# Mutating a nanobody against a bacterial nuclease domain

The target is a bacterial Phage-Barnase-EndoU-ColicinE5/D-RelE like nuclease 2 domain-containing protein.

Target sequence: MERGEDDLHFQVQCPLGAMIRTTKAYWEIITRIKHPQIQGKEEAVKHTLRNPIFIRQSKSDPKIYLFYSRDKTHYLCVVARVLNGEGFIITAYITSKIVEGTLIWTKEQAKK

Starting nanobody, numbered sequentially along the chain: QVQLVESGGGSVQPGGSLRLSCVVSGYTVSDFDTGWFRQVPGKGLEWVSGIIGIIGATYYADSVKGRFTISQDNAKNTVYLQMNSLKPEDTAMYYCAAFRVGPRSGDHYVYWGKGTQVTVSS

The predicted pose of the binder on its target:
């Protein structure tokens, strides 16, 4: 179990107004074990959370949000749990498919 | 208590197929992200494939893309790895692992199976 601010790896504010964070220990799990293809892509993950092209909300769990950005011919998707303005990265991965959730935010809508 | 049990390993000739199973107990597979990993003696652990349980998204290492398929059967609480067109370099001990973010801030859990051997040789 990792706790406390000494464990913080990074946090960023997303367009929904929530602060989304990860810990040093969990970032190691994501990048070294769970999704090695995300190794070296920390800045892209931060950017995807700050400036996604769109955000989808999971239909099966409304606290789960999927943040997408373009990664060449694919997408970088960052999955986070968000509750009461506080969010935590669950995972990040590269995909060619965008089929889950309900579209709730786009960069174009941010012009309002 | 969370438990992961792998099965389905064995010996096959190059070009053959195997289906690995990872049976999960203690939690519903759709609440976890599940991955398959492999290790050759004297080498580090290599990630093979993963599935995000809540949304069903799948992803693969370049070395197995197009040959391996990960899937999840919620009714059987099981994650599968279908391995086709097997090569001698796929020989390894294969492990499944489950990853879950806990209900509290910063909590997370990692669970590992004990592994199942896959051997691809003439």

All structures and binding outcomes here are computational estimates, and none has been measured.

Step 1. In the nanobody's CDR3, Tyr109 rests against target Met1. What does p.Tyr109Thr do? Prediction: The variant scores level with the start, which remains the working design. Threonine makes no lasting target contact, so the touch on Met1 seems dispensable.

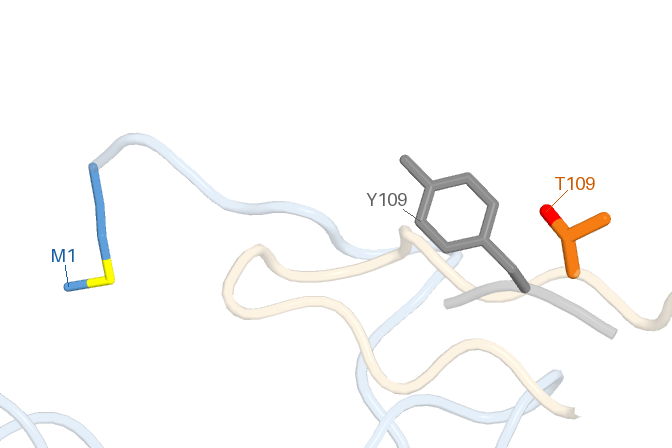
p.Tyr109Thr near target Met1, with the old side chain gray, the new one orange and target residues blue. Only one of the repeated predictions is pictured each time, with dashes for its possible hydrogen bonds; some don't hold up in repeat predictions, and the text doesn't count them.

Step 2. CDR3's Asp107 has no stable target partner. How does p.Asp107Tyr fare? Prediction: Predicted binding is essentially unchanged, and the mutation is left behind. The ring only grazes target Arg3 and Gly4, while the nanobody's Tyr109 loses its contact.

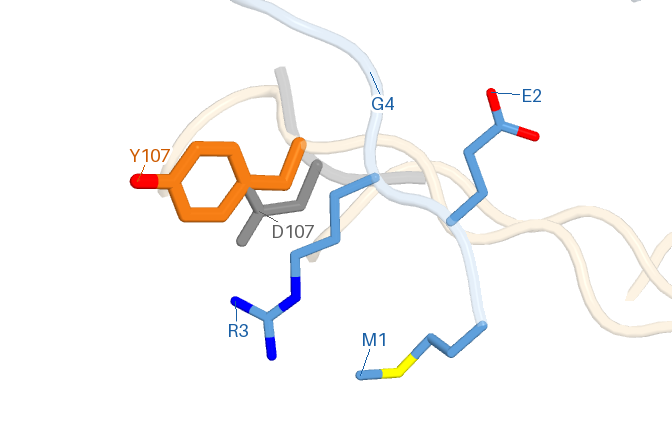
p.Asp107Tyr beside target Met1 to Gly4.

Step 3. CDR2's Ile54 meets target Ser60 and Asp61. In CDR3, Phe99 lies against target Ile29, Ile33 and Lys34, and His108 against Ala25 and Tyr26. What follows from p.Ile54Lys/p.Phe99Tyr/p.His108Trp? Prediction: The variant scores below the working design and is dropped. It has no reliably modelled pose, so contacts cannot single out a cause.

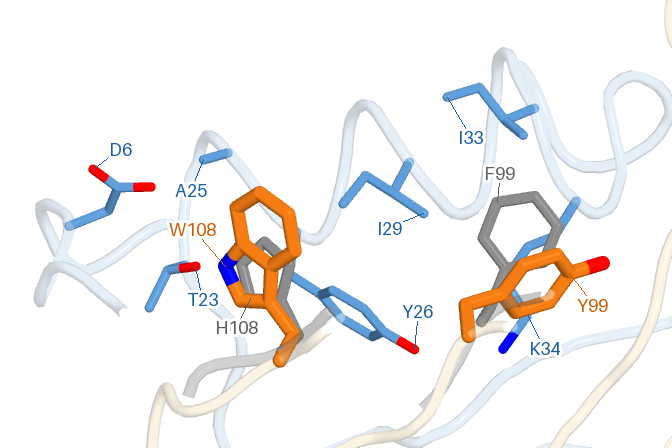
p.His108Trp and p.Phe99Tyr near target Tyr26, Ile29 and Ile33.

Step 4. CDR1's Asp33 forms a salt bridge with target Lys34, Phe99 covers the helix bearing that lysine, and CDR3's Gly106 brushes target Phe88. What about p.Asp33Gly/p.Phe99Tyr/p.Gly106Ala? Prediction: This design is predicted to bind more weakly and is discarded. Its placement is uncertain, though glycine cannot supply the salt bridge, which may contribute.

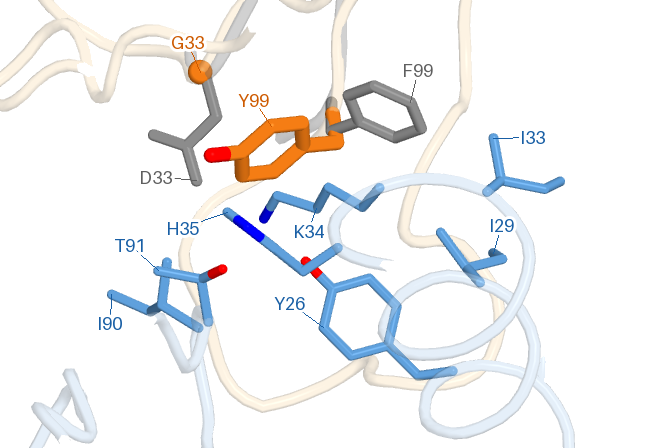
p.Phe99Tyr and p.Asp33Gly, overlaid on the earlier pose, near target Ile29 and Lys34.

Step 5. Asp33 pairs with target Lys34, Phe99 covers the target helix, and Tyr109 touches target Met1. How does p.Asp33Glu/p.Phe99Met/p.Tyr109Val compare? Prediction: It scores about the same and is not adopted. Glu33 trades the salt bridge for a hydrogen bond to target Thr91, Met99 shifts to target Tyr26 and Ile29, and Val109 makes no steady contact. The nanobody's Pro103 gains target Phe88, so gains and losses may cancel.

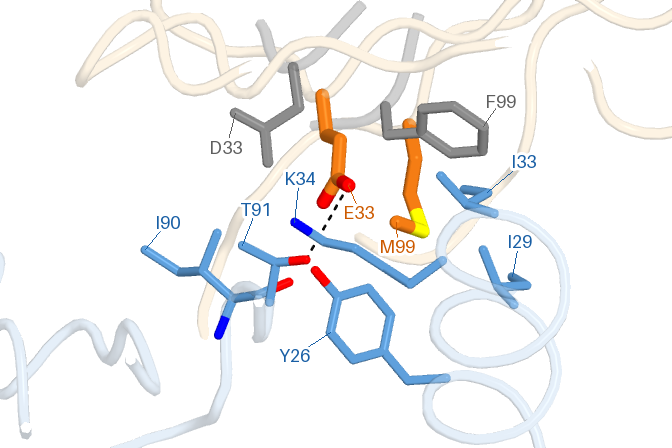
p.Asp33Glu and p.Phe99Met near target Tyr26, Ile29, Lys34 and Thr91.

Step 6. Phe99 and His108 both lean on the target helix, and Gly106 skims target Phe88. What comes of p.Phe99Met/p.Gly106Ser/p.His108Arg? Prediction: Weaker binding is predicted, so the working design stands. No dependable pose emerges, but replacing both rings with flexible chains might loosen the fit.

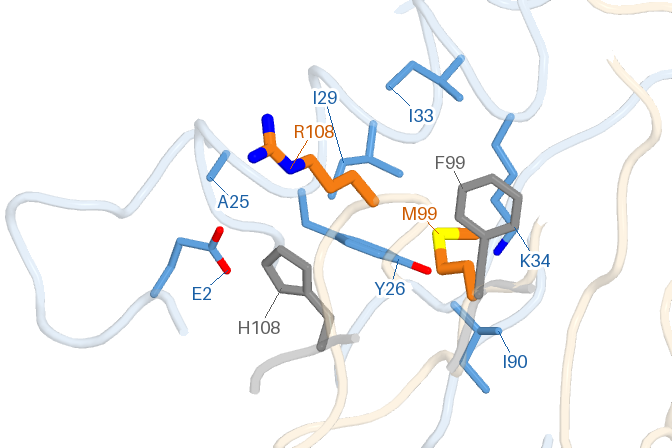
p.His108Arg and p.Phe99Met, overlaid on the earlier pose, near target Tyr26 and Ile29.

Step 7. His108 contacts target Ala25 and Tyr26. What does p.His108Phe alone do? Prediction: The variant is predicted to bind more tightly and becomes the working design. Phenylalanine keeps both contacts and adds target Arg3, Gly4 and Ile29, while the nanobody's Asp107 gains a salt bridge to Arg3. A nonpolar ring probably suits this hydrophobic helix face better than polar histidine.

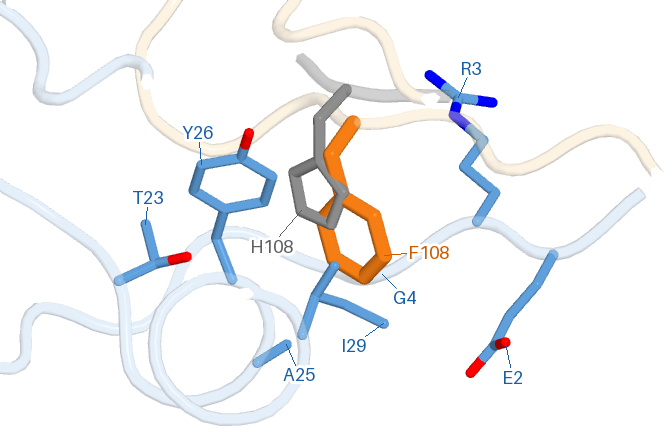
p.His108Phe among target Arg3, Gly4, Ala25, Tyr26 and Ile29.

Step 8. The backbone of CDR3's Gly102 hydrogen-bonds to target Arg81. What is the effect of p.Gly102Glu? Prediction: It scores below the working design and is set aside. The pose is unresolved. Although glutamate could in principle pair with arginine, the loop may need glycine's small size or backbone freedom.

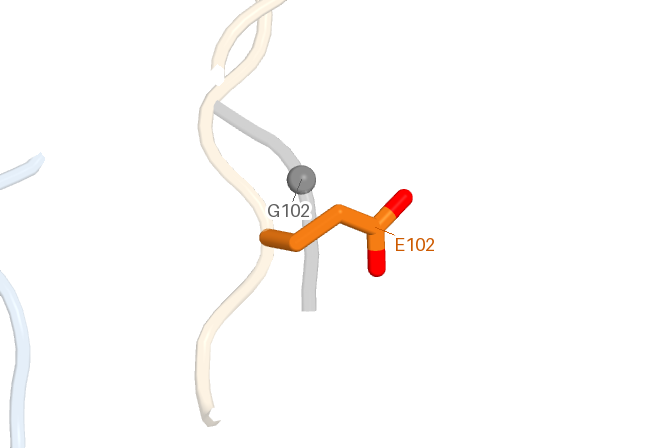
p.Gly102Glu, with no target residue close enough to draw.

Step 9. Asp33 pairs with target Lys34, Gly106 now grazes target Glu5, Asp6 and Thr23, and Phe108 spans the target's helix and N-terminal segment. How does p.Asp33Asn/p.Gly106Ala/p.Phe108Ile fare? Prediction: It is predicted to bind much more weakly and is dropped. With no trustworthy pose, the lost charge and lost ring are both plausible causes.

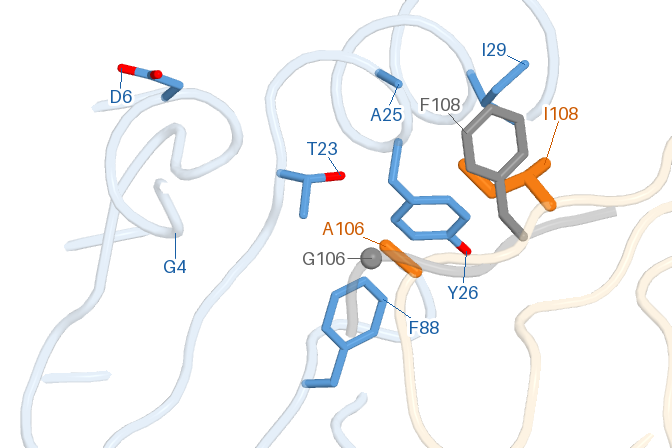
p.Phe108Ile and p.Gly106Ala near target Asp6, Thr23, Tyr26 and Ile29.

Step 10. Ile54 sits against target Ser60, Asp61 and Ile64, CDR3's Arg104 brushes target Phe88, and Phe108 covers the helix. What about p.Ile54Asn/p.Arg104Met/p.Phe108Thr? Prediction: The variant falls far below the working design and goes no further. Its binding mode is uncertain, though making two hydrophobic contact residues polar may be costly.

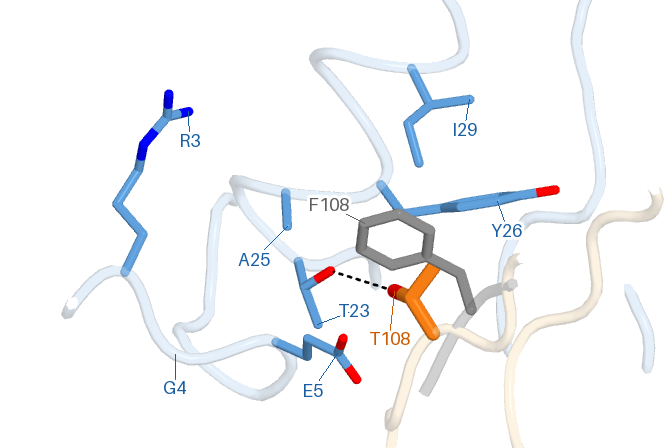
p.Phe108Thr near target Arg3, Ala25, Tyr26 and Ile29.

Step 11. In CDR3, Gly106 lies lightly against target Glu5, Asp6 and Thr23, Tyr109 touches target Arg3, and Val110 shares a backbone hydrogen bond with target Glu2. What does p.Gly106Tyr/p.Tyr109Gly/p.Val110Thr do? Prediction: Predicted binding weakens, and the mutations are discarded. The complex is too uncertain for contacts to explain why.

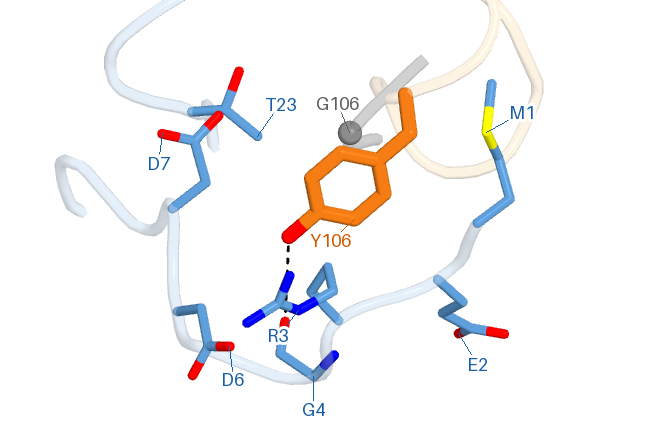
p.Gly106Tyr near target Arg3, Asp6 and Thr23.

Step 12. CDR3's Pro103 grazes target Arg81 and Phe88, while Gly106 and Val110 keep the contacts just described. What follows from p.Pro103His/p.Gly106Gln/p.Val110Asn? Prediction: This scores far below the working design and is not kept. No credible pose is found, and the three effects cannot be separated.

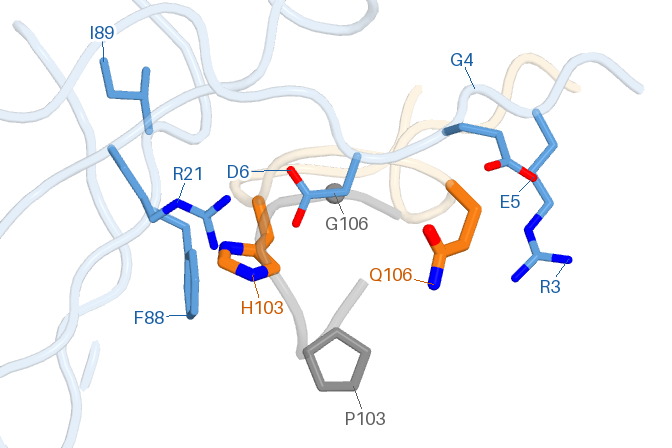
p.Gly106Gln and p.Pro103His, overlaid on the earlier pose, near target Asp6, Arg21 and Phe88.

Step 13. Asp33 still pairs with target Lys34. What does p.Asp33Glu do by itself? Prediction: Tighter binding is predicted, and this becomes the working design. Glutamate retains the salt bridge and adds hydrogen bonds to target His35 and Thr91. Its extra methylene apparently brings more partners within reach, a benefit that the accompanying mutations may have masked in step 5.

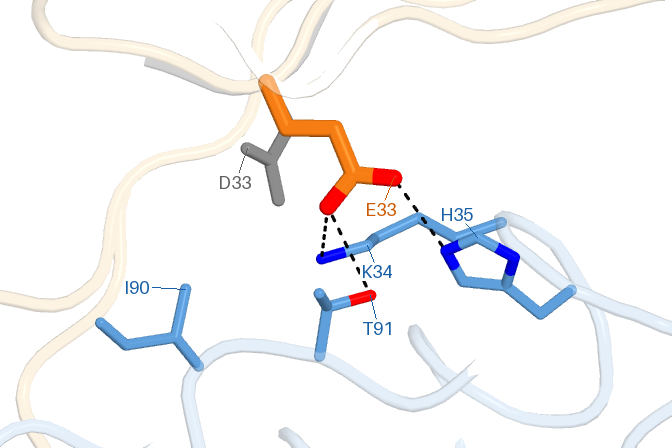
p.Asp33Glu near target Lys34, His35 and Thr91.

Step 14. Phe108 now contacts target Ala25, Tyr26 and Ile29. How does p.Phe108Tyr compare? Prediction: The two score alike, and phenylalanine stays. Tyrosine meets the same residues, suggesting that the ring matters and the hydroxyl adds little. The nanobody's Arg104 also comes close to the like-charged target Arg3.

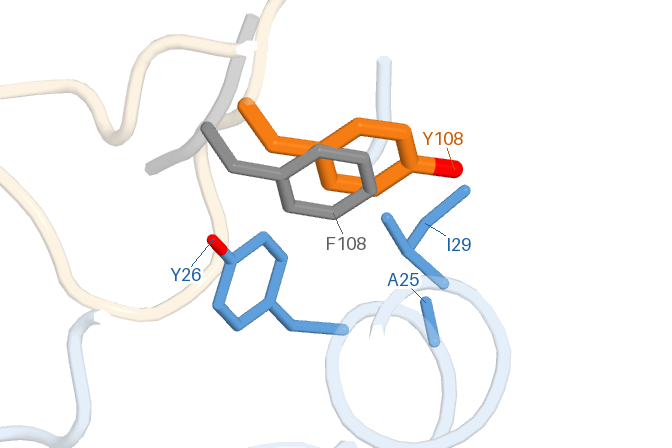
p.Phe108Tyr against target Ala25, Tyr26 and Ile29.

Step 15. Glu33 engages target Lys34, His35 and Thr91, Gly106 skims target Arg21 and Thr23, and Val110 rests on target Ile29. What comes of p.Glu33Asp/p.Gly106Phe/p.Val110Thr? Prediction: The variant is predicted to bind more weakly and is dropped. Phe106 reaches target Leu8 and Thr23, but Asp33 keeps only Lys34, and Thr110 scarcely meets Ile29. The new packing probably cannot repay those losses.

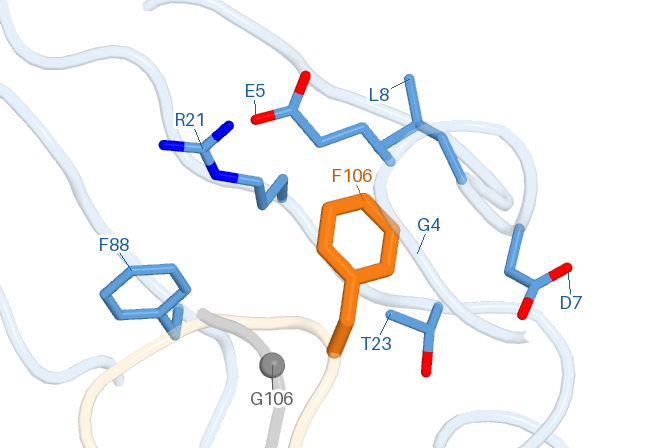
p.Gly106Phe near target Leu8, Arg21 and Thr23.

Step 16. CDR2's Tyr59 hydrogen-bonds to target His35 and touches Tyr93. In CDR3, Ser105 brushes target Arg21 and Phe88, and Asp107 has no steady partner. What about p.Tyr59Asp/p.Ser105Asn/p.Asp107Gly? Prediction: It scores above the working design and replaces it. Asp59 hydrogen-bonds to target Gln37 instead, while Asn105 and Gly107 make only glancing contacts, both including target Asp6. Removing a negative charge near the target's Glu5 and Asp6 may help, but no mutation is isolated.

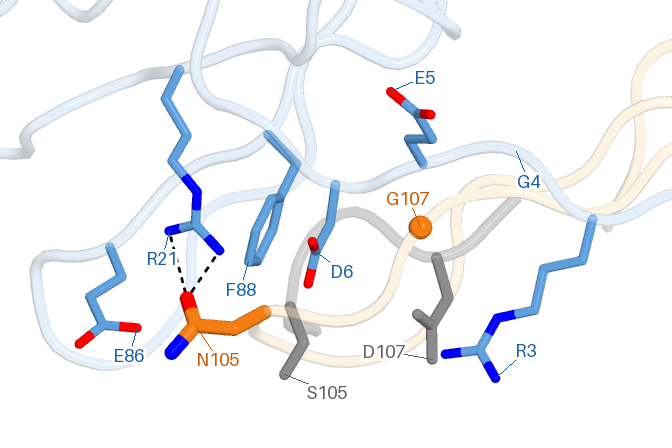
p.Ser105Asn and p.Asp107Gly near target Glu5, Asp6, Arg21 and Phe88.

Step 17. Glu33 bonds with target Lys34, His35 and Thr91. What does p.Glu33Asp alone do in this background? Prediction: Much weaker binding is predicted, so glutamate stays. Aspartate preserves the salt bridge but loses both hydrogen bonds. Elsewhere, Tyr109 regains target Met1 and Val101 loses its backbone bond to target Arg81. Charge alone seems insufficient without reach.

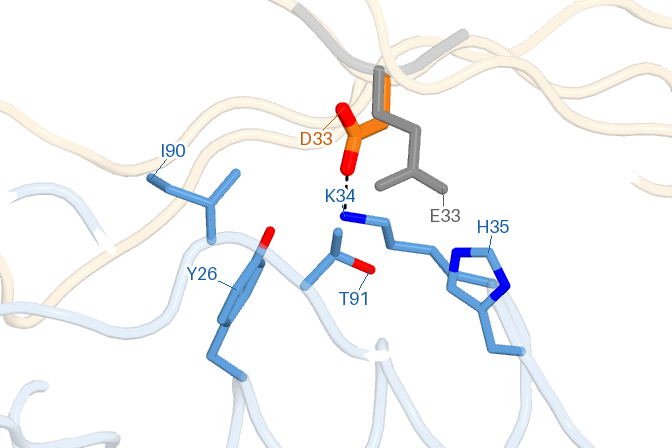
p.Glu33Asp near target Lys34, His35 and Thr91.

Step 18. The nanobody's Thr34, in CDR1, has no stable target contact, Pro103 grazes target Arg81, and Gly106 grazes target Asp6. How does p.Thr34Val/p.Pro103Arg/p.Gly106Gln fare? Prediction: It scores far above the working design and takes its place. Val34 and Gln106 make no steady contacts, and Arg103 only brushes target Arg81 and Leu83. However, the unchanged Asn105 now nestles against Arg81, hydrogen-bonding to its side chain and backbone, while Phe108 loses target Gly4 and Val110 loses target Glu2. CDR3 may have resettled, though no single mutation can be credited.

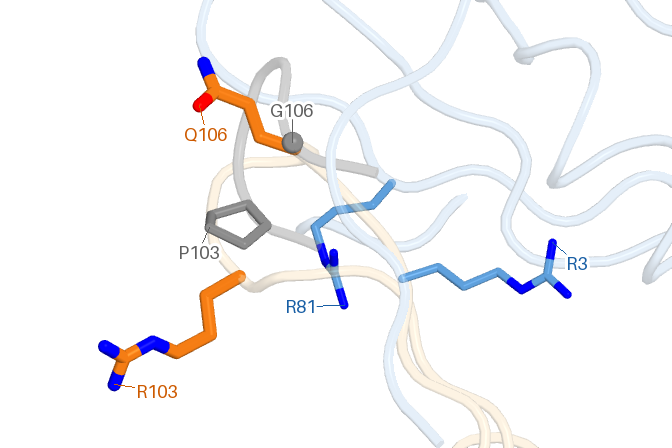
p.Gly106Gln and p.Pro103Arg with target Arg3 and Arg81.

Step 19. Phe99 still covers target Ile29, Ile33 and Lys34. What does p.Phe99Trp do? Prediction: The variant is predicted to bind more weakly, and phenylalanine is retained. Tryptophan touches the same residues, so contacts do not explain the loss; its larger ring may fit less comfortably.

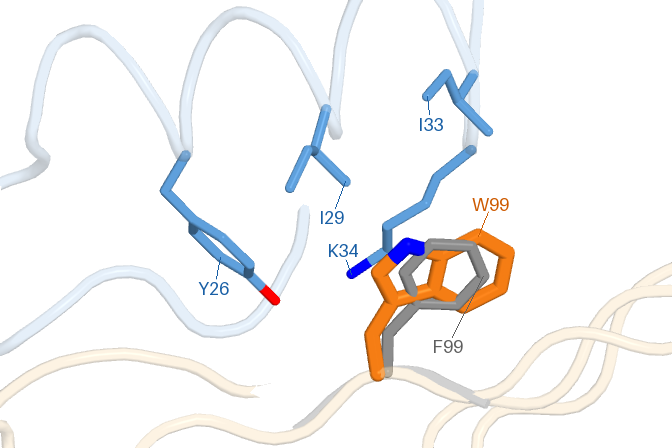
p.Phe99Trp near target Tyr26, Ile29, Ile33 and Lys34.

The best design is that of step 18, which also carries the mutations from steps 7, 13 and 16. It has a confidently modelled interface and is predicted to bind much more tightly than the start.

Final sequence: QVQLVESGGGSVQPGGSLRLSCVVSGYTVSDFEVGWFRQVPGKGLEWVSGIIGIIGATDYADSVKGRFTISQDNAKNTVYLQMNSLKPEDTAMYYCAAFRVGRRNQGFYVYWGKGTQVTVSS

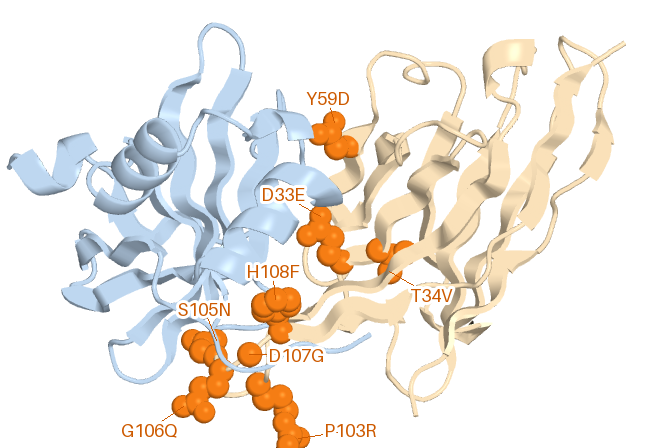
The final complex, with the target pale blue, the nanobody pale orange and side chains that differ from the start as orange spheres.

The predictions favor covering the target's Ala25–Lys34 helix with aromatic rings: phenylalanine at nanobody position 99, and phenylalanine or tyrosine at 108. At position 33 they favor glutamate, long enough to engage target Lys34, His35 and Thr91 together. Target Arg81 is met by the backbone of Gly102 and by Asn105, although asparagine's contribution is never isolated.

Other modelled support comes from nanobody residues never mutated here. Framework Phe37 and Trp112 cover target Ile33, and Trp47 meets Lys34 and Pro36. The nonpolar Ile52, Ile55 and Ala57 lie over target Leu66, Thr91 and Tyr93, and Val101 contacts Tyr26, Phe88 and Ile90.

The predictions argue against shortening Glu33, enlarging Phe99 to tryptophan or putting glutamate at 102. Nonaromatic residues at 108 and polar replacements for Ile54 also look unfavorable, but appear only in combinations. Light contact with the target's N-terminal Met1 seems to count for little.